Mutating a minibinder against a Planktotalea DUF4864 protein

The target is a DUF4864 domain-containing protein from Planktotalea.

Target sequence: MFIRFIATLTLLLTLSFSGVANAQDSAKPQITGTIQNQFDAFSTDDFEKAFTYASPFIKQLFGTHQNFGVMVSRSYPMVHRAEDVRFLELRTIAGSLYQKVQVRDANGQIHFLDYQMIQGENGWKINGVQLVKASGLSA

Starting binder: QDKEEFEKIIEEFNRNFFKIFAKLVKEYKKEKKKSKNNGELKREFRNKIQGYVPQYLKIMARLKKLL

Backbone model:
């Protein structure tokens, strides 16, 4: 009795992951395009345009593109003036899509960023950005 | 002066988060009154809280470094 229940649950979980992986592969060009468009907007201090790629949650938190622009320019200089942008793996973690991004800052230093992506009515939106360590040994 | 500007942004950011949170609680209580069996409603509310709170905390930590 319990073995049949466990086997059924395992099969359902496996099918769910397969479906998510397929959607993940088809979404990557749209996700990376959205992130690149925001980098391009930041590079010209077009914070109003950059704010349009933020999720409704992020928009509500900051209230205005001016407050958002202050946060980015002062707290995320590697995002404000990103160079050599490279899109690495796209992963699903706890039902959310995360796009890893490598950037070079104005001082030539490499940073790794993890972009939490959500699908909105008008395309993919950025719901969070976190600095992460490079793969491999920590300092 | 820059410190005063950042403090103002942080205060607005916090106020906006608590408005979002208060709205979620209000909606949960409203829907709970409509349904006798609300296990799914409780799970949905928990998932939204778990999705919003960590992002708020990460952003708040970055904003506090500007002070």
């Amino acid at each position: 009795m319990f073995i049949r229940f466990i086997a059924t649950l395992t099969l359902l979980l496996t099918l769910s992951f397969s479906g998510v992986a397929n959607a993940q592969d088809s979404a990557k060009p749209q996700i990376t395009g959205t992130i690149q468009n925001q980098f391009d907007a930041f590079s010209t201090d077009d914070f109003e345009k950059a704010f349009t790629y933020a999720s409704p949650f992020i928009k509500q938190l900051f209230g205005t593109h001016q407050n958002f622009g202050v946060m980015v320019s002062r707290s995320y200089p590697m995002v404000h003036r990103a160079e050599d942008v490279r899109f690495l793996e796209l992963r699903t973690i706890a039902g959310s899509l995360y796009q890893k991004v490598q950037v070079r800052d104005a001082n030539g230093q490499i940073h790794f960023l993890d972009y939490q992506m959500i699908q909105g009515e008008n395309g993919w939106k950025i719901n969070g950005v976190q600095l992460v360590k490079a793969s491999g040994l920590s300092a | 002066q820059d410190k005063e500007e950042f403090e103002k942004i942080i205060e607005e950011f916090n106020r906006n988060f608590f408005k979002i949170f208060a709205k979620l609680v209000k909606e949960y209580k409203k829907e709970k009154k409509k349904s006798k069996n609300n296990g799914e409603l409780k799970r949905e509310f928990r998932n939204k809280i778990q999705g919003y709170v960590p992002q708020y905390l990460k952003i708040m930590a970055r904003l506090k470094k500007l002070l």

Nothing here comes from a binding experiment; every structure and outcome is a computed prediction.

1. Is the variant with F to H at binder position 13 predicted to bind worse than the starting design? Result: Yes, far worse. In the binder's first helix, F13 rests against target L61 and F62, whereas the histidine variant has no reliable modelled placement. A smaller, polar ring probably suits this hydrophobic patch poorly. F13 stays.

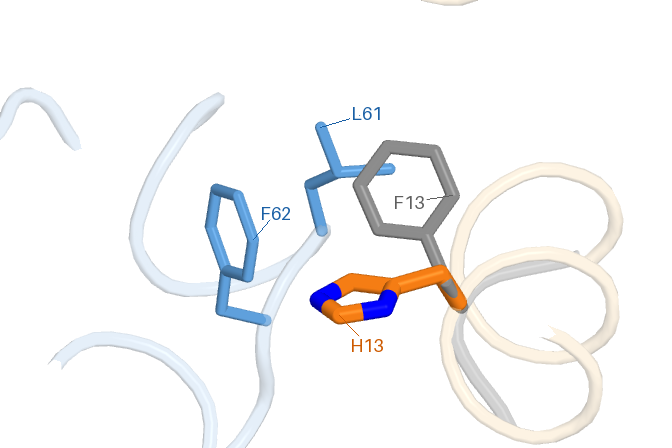
F to H at position 13, with the old side chain gray, the new one orange, and target L61 and F62 blue. Dashes in these pictures mark polar contacts in a single prediction; only those that persist from model to model count as bonds in the text.

2. Is the variant with Y to I at position 52 a stronger predicted binder? Result: No, it is expected to bind about as well. Either side chain at this second-helix position touches target F57, suggesting that the contact does not need an aromatic ring. The starting design is retained.

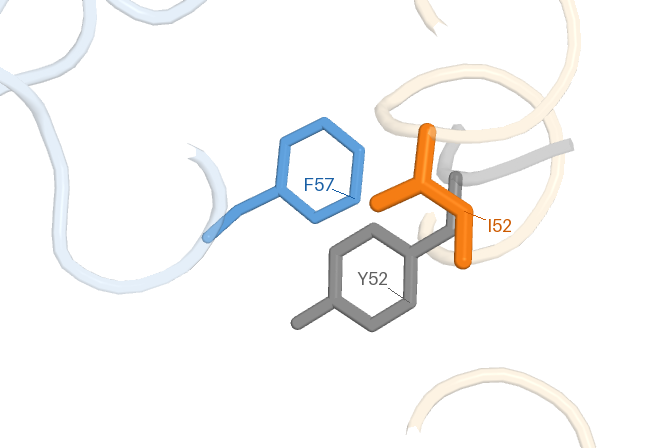
Y to I at position 52, beside target F57.

3. What is the call on Q to A at position 55: keep, cut or indifferent? Result: Cut; predicted binding worsens. From the second helix, binder Q55 hydrogen-bonds to target Q116, while alanine only grazes target F57. The short methyl side chain cannot replace that polar link, which likely explains the loss.

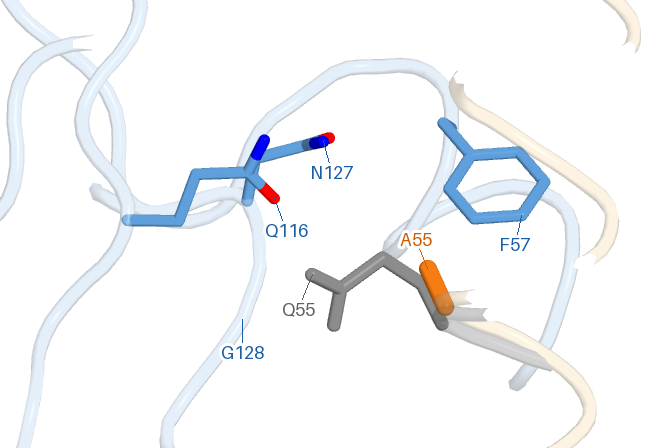
Q to A at position 55, with target F57, Q116, N127 and G128.

4. Are Y to R at position 52 and R to L at position 62 together positive, negative or null for predicted affinity? Result: Positive, most likely. Binder R52 keeps the contact with target F57. Further along the second helix, R62 lies against target S75 and Y76 and hydrogen-bonds to the S75 backbone; the leucine side chain replacing it leans on Y76. A nonpolar group may suit that ring, but neither mutation is tested alone. The pair is carried forward in the best design so far.

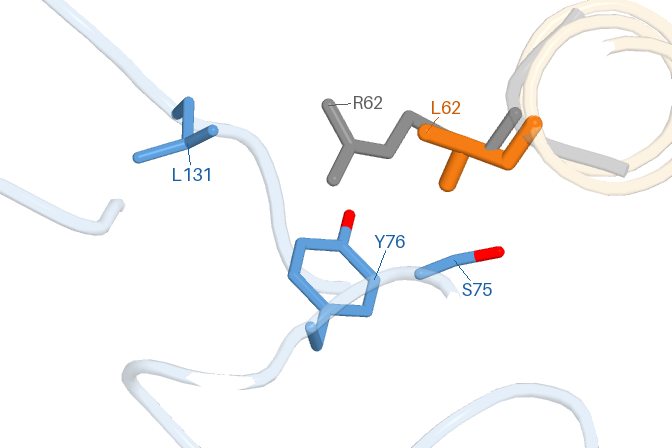
R to L at position 62, with target S75, Y76 and L131.

5. With E to H at position 12 and L to E at position 62, is predicted binding worse than for the best design so far? Result: Yes, far worse. Beforehand, binder E12 in the first helix hydrogen-bonds to target N67, and L62 meets target Y76. Afterwards, no dependable binding arrangement emerges. Disturbing the hydrogen bond, putting a negative charge beside the ring, or both could be responsible. Both mutations are dropped.

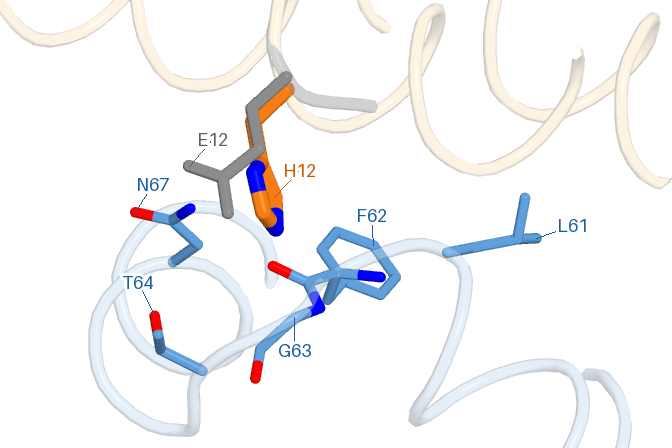
E to H at position 12, overlaid on the earlier design's pose near target L61, F62 and N67.

6. Does N to E at position 16 give a stronger predicted binder? Result: No, a much weaker one. Binder N16, in the first helix, touches target L61 and hydrogen-bonds to the backbone of Q60 and L61. The glutamate variant cannot be placed on the target with confidence. Its longer, charged side chain plausibly fits badly beside backbone carbonyls, to which it cannot donate hydrogen bonds. N16 stays.

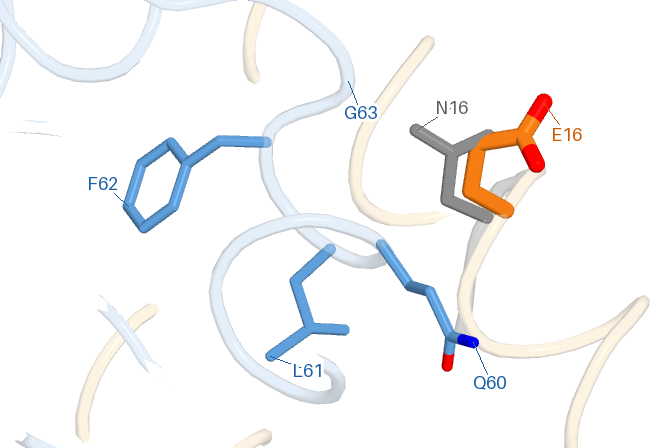
N to E at position 16, overlaid on the earlier design's pose beside target Q60 through G63.

7. Is the pairing of R to Y at position 52 with L to M at position 66 a keep, a cut or indifferent? Result: Indifferent; predicted binding is flat. Binder position 52 still meets target F57. Near the second helix's end, M66 keeps leucine's contact with target R74 and adds V70, while binder F17 loses target F57. These changes may offset one another or simply matter little. Neither mutation is adopted.

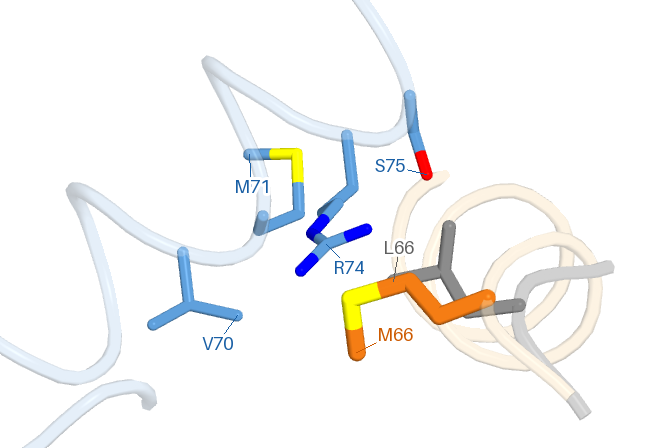
L to M at position 66, with target V70, M71, R74 and S75.

8. Is K to N at position 58 positive, negative or null for predicted affinity? Result: Most likely positive. In the second helix, binder K58 lies along target Q130, whereas N58 hydrogen-bonds to the backbone of target V129. Elsewhere, binder G51 gains a backbone hydrogen bond to target N127, and binder Q55 and L62 reach target G128 and M71 respectively, though binder F6 leaves target R74. The shorter amide may let the helix settle against the target strand. This becomes the best design so far.

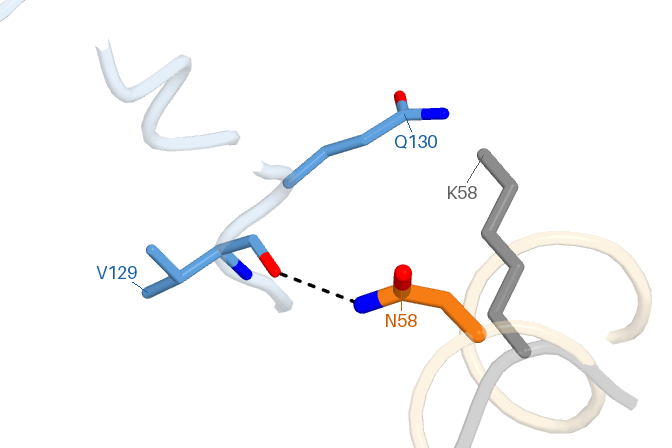
K to N at position 58, with target V129 and Q130.

9. Is the variant with I to T at position 9 expected to bind worse than the best design so far? Result: Yes, far worse. Binder I9, in the first helix, touches target N67 and V70; threonine retains only N67. Binder N58 loses its bond to target V129, and L62 its links to target M71 and S75. Binder D2 and F6 gain target R74, and E5 gains target V70, but these contacts apparently cannot compensate for a smaller, more polar residue at position 9. I9 stays.

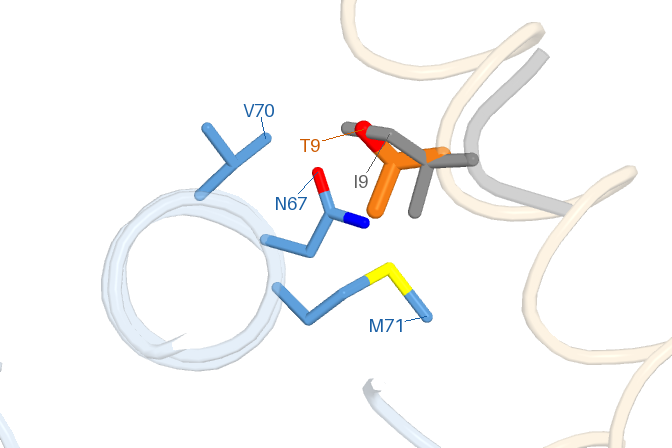
I to T at position 9, with target N67, V70 and M71.

10. Does I to L at position 9 make a stronger predicted binder? Result: No, a comparable one. Leucine preserves the contacts with target N67 and V70, while binder F6 regains target R74 and L62 loses target M71. Set beside threonine, this suggests that hydrophobic bulk matters more here than exact branching. I9 is retained.

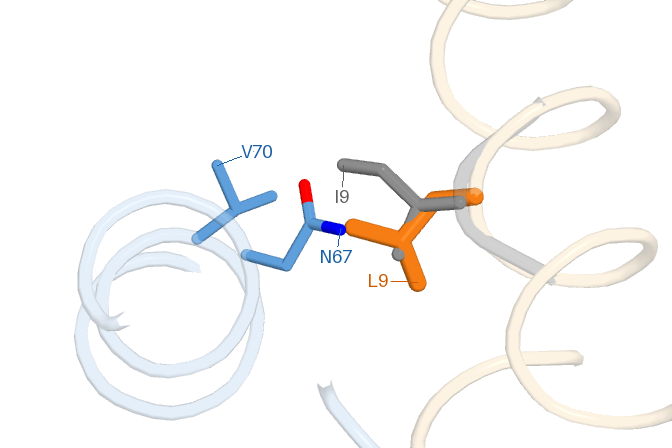
I to L at position 9, with target N67 and V70.

11. What is the call on L to P at position 63: keep, cut or indifferent? Result: Cut; predicted binding worsens sharply. Binder L63 sits against target M71, but proline makes no lasting contact and the binder shifts. Although binder F6 and I10 now reach M71, F17 leaves target F57, and the hydrogen bonds to target Q116 and V129 disappear. Proline lacks a backbone NH, so it probably distorts the second helix as well as removing a hydrophobic contact.

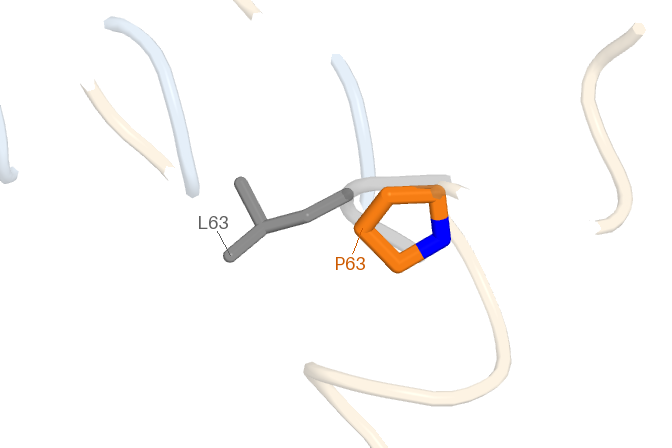
L to P at position 63, with the old binder overlaid on the new pose.

12. Is N to A at position 16 positive, negative or null for predicted affinity? Result: Null, most likely. Alanine gives up the hydrogen bonds to the target Q60 and L61 backbone but still touches L61, and binder Q55 picks up target Q130. Those bonds therefore seem dispensable, and glutamate's earlier penalty more likely reflects its charge or size. N16 is retained.

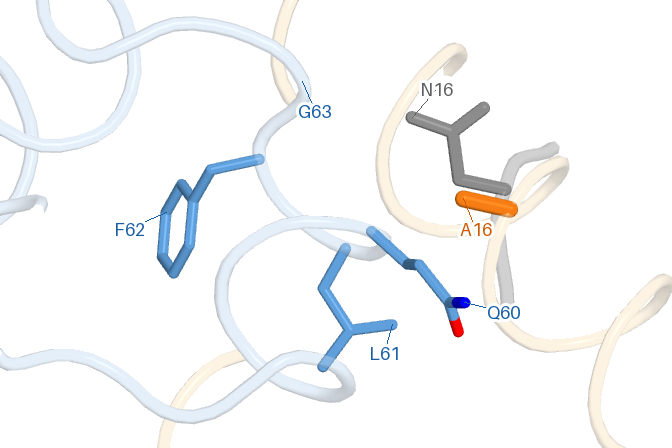
N to A at position 16, beside target Q60 through G63.

13. Is the variant with G to N at position 51 predicted to bind worse than the best design so far? Result: No, it is better. Binder G51, in the second helix, offers only a backbone hydrogen bond to target N127. Asparagine keeps it and adds hydrogen bonds to target S96 and Q116. Its amide appears well matched to these polar strand residues, and replacing flexible glycine may also steady the helix. N51 is carried forward.

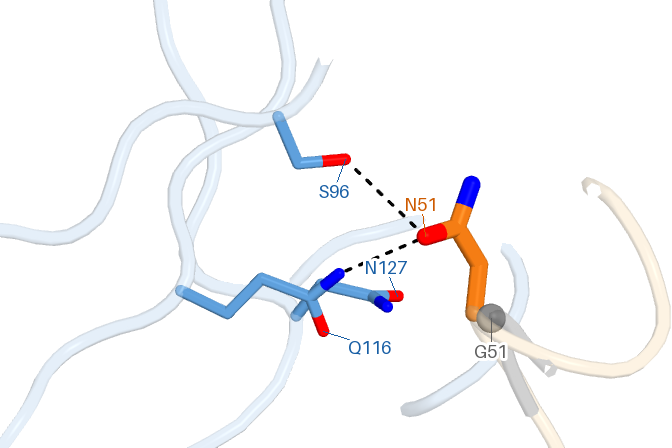
G to N at position 51, with target S96, Q116 and N127.

14. Is the variant with P to F at position 54 a stronger predicted binder? Result: No, it is about level. Binder P54, in the second helix, has no consistent target partner, while phenylalanine meets target Q130. Among other rearrangements, binder N51 trades its backbone bond to target N127 for a side-chain one, and N58 loses its bond to target V129. Gains and losses may cancel. P54 stays.

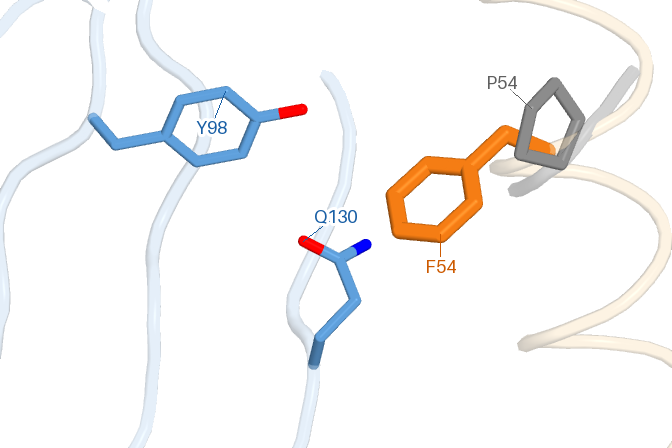
P to F at position 54 near target Y98 and Q130, with the old binder overlaid on the new pose.

15. Are I to V at position 9 and F to W at position 13 together a keep, a cut or indifferent? Result: Cut; predicted binding falls steeply. Both positions retain their partners, and W13 adds target M71. Other contacts appear too, but binder I59 loses target F62, and N51 and Q55 lose their links to target N127. The larger ring may crowd the interface, or valine may underfill its site; the pair does not separate these possibilities.

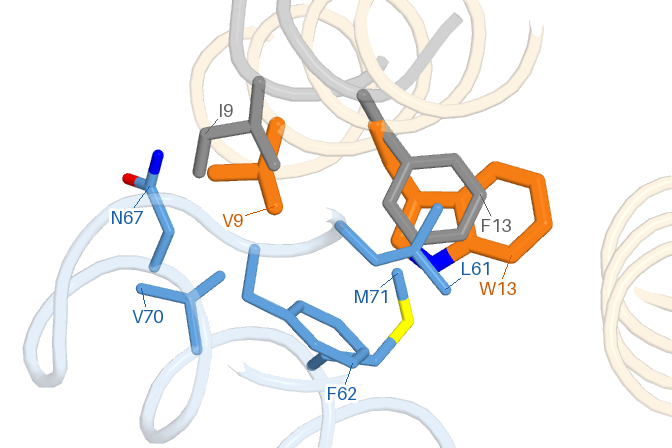
F to W at position 13 and I to V at position 9, with target L61, F62, N67, V70 and M71.

16. Is I to V at position 20 positive, negative or null for predicted affinity? Result: Probably null. Both side chains reach target F57 and Q60 from the first helix, so isoleucine's extra carbon seems to add little. I20 is retained.

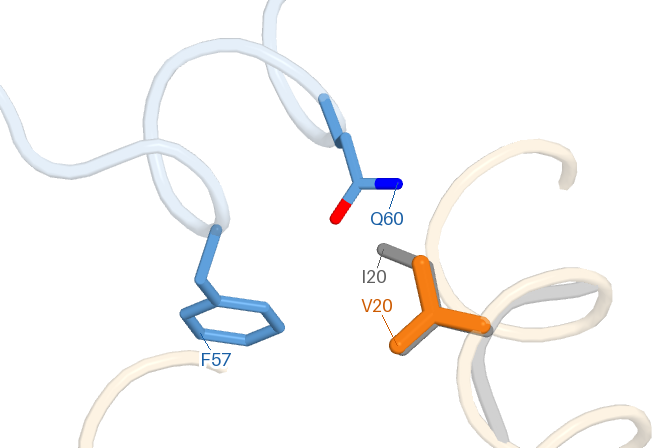
I to V at position 20 near target F57 and Q60, with the old binder overlaid on the new pose.

17. With F to K at position 18 and L to E at position 57, is predicted binding worse than for the best design so far? Result: No, they are comparable. Neither position, one on each helix, holds a target contact before or after, which probably explains why charges are tolerated. Binder N58 gains a hydrogen bond to target Y76, and L62 loses target M71. Neither mutation is adopted.

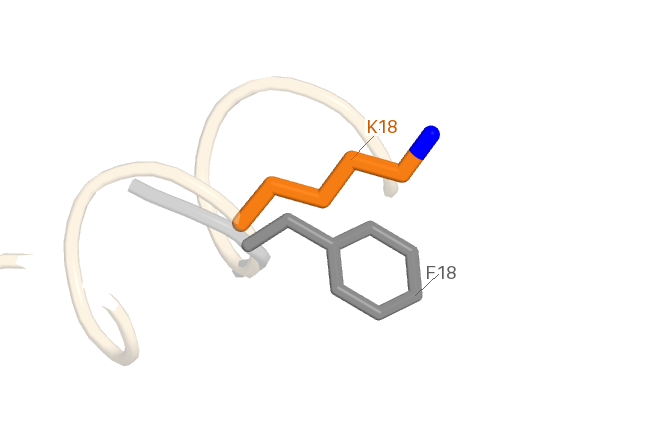
F to K at binder position 18.

The best design overall is variant 13, predicted to bind far better than the start. It carries G to N at position 51, Y to R at position 52, K to N at position 58 and R to L at position 62.

Final binder: QDKEEFEKIIEEFNRNFFKIFAKLVKEYKKEKKKSKNNGELKREFRNKIQNRVPQYLNIMALLKKLL

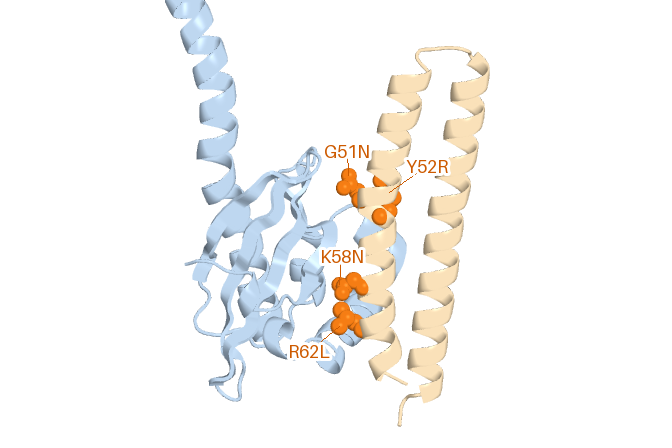
The final complex, with the target pale blue, the binder pale orange and side chains that differ from the start as orange spheres.

Against this target, the predictions favor a closely fitted hydrophobic face: binder F13 on target L61 and F62, isoleucine or leucine at position 9 on target V70, and binder L63 on target M71. Leucine at position 62 appears to suit target Y76, though the evidence comes from paired mutations. Along the target's strands they favor neutral amides, with binder N51 bonding to target S96 and Q116, Q55 to target Q116, and N58 to the target V129 backbone.

Binder positions 18, 20, 52, 54, 57 and 66 tolerate the replacements tried, and position 16 accepts asparagine or alanine. The predictions argue against threonine at 9, histidine at 13, glutamate at 16, alanine at 55 and proline at 63, and against combining H12 with E62 or V9 with W13.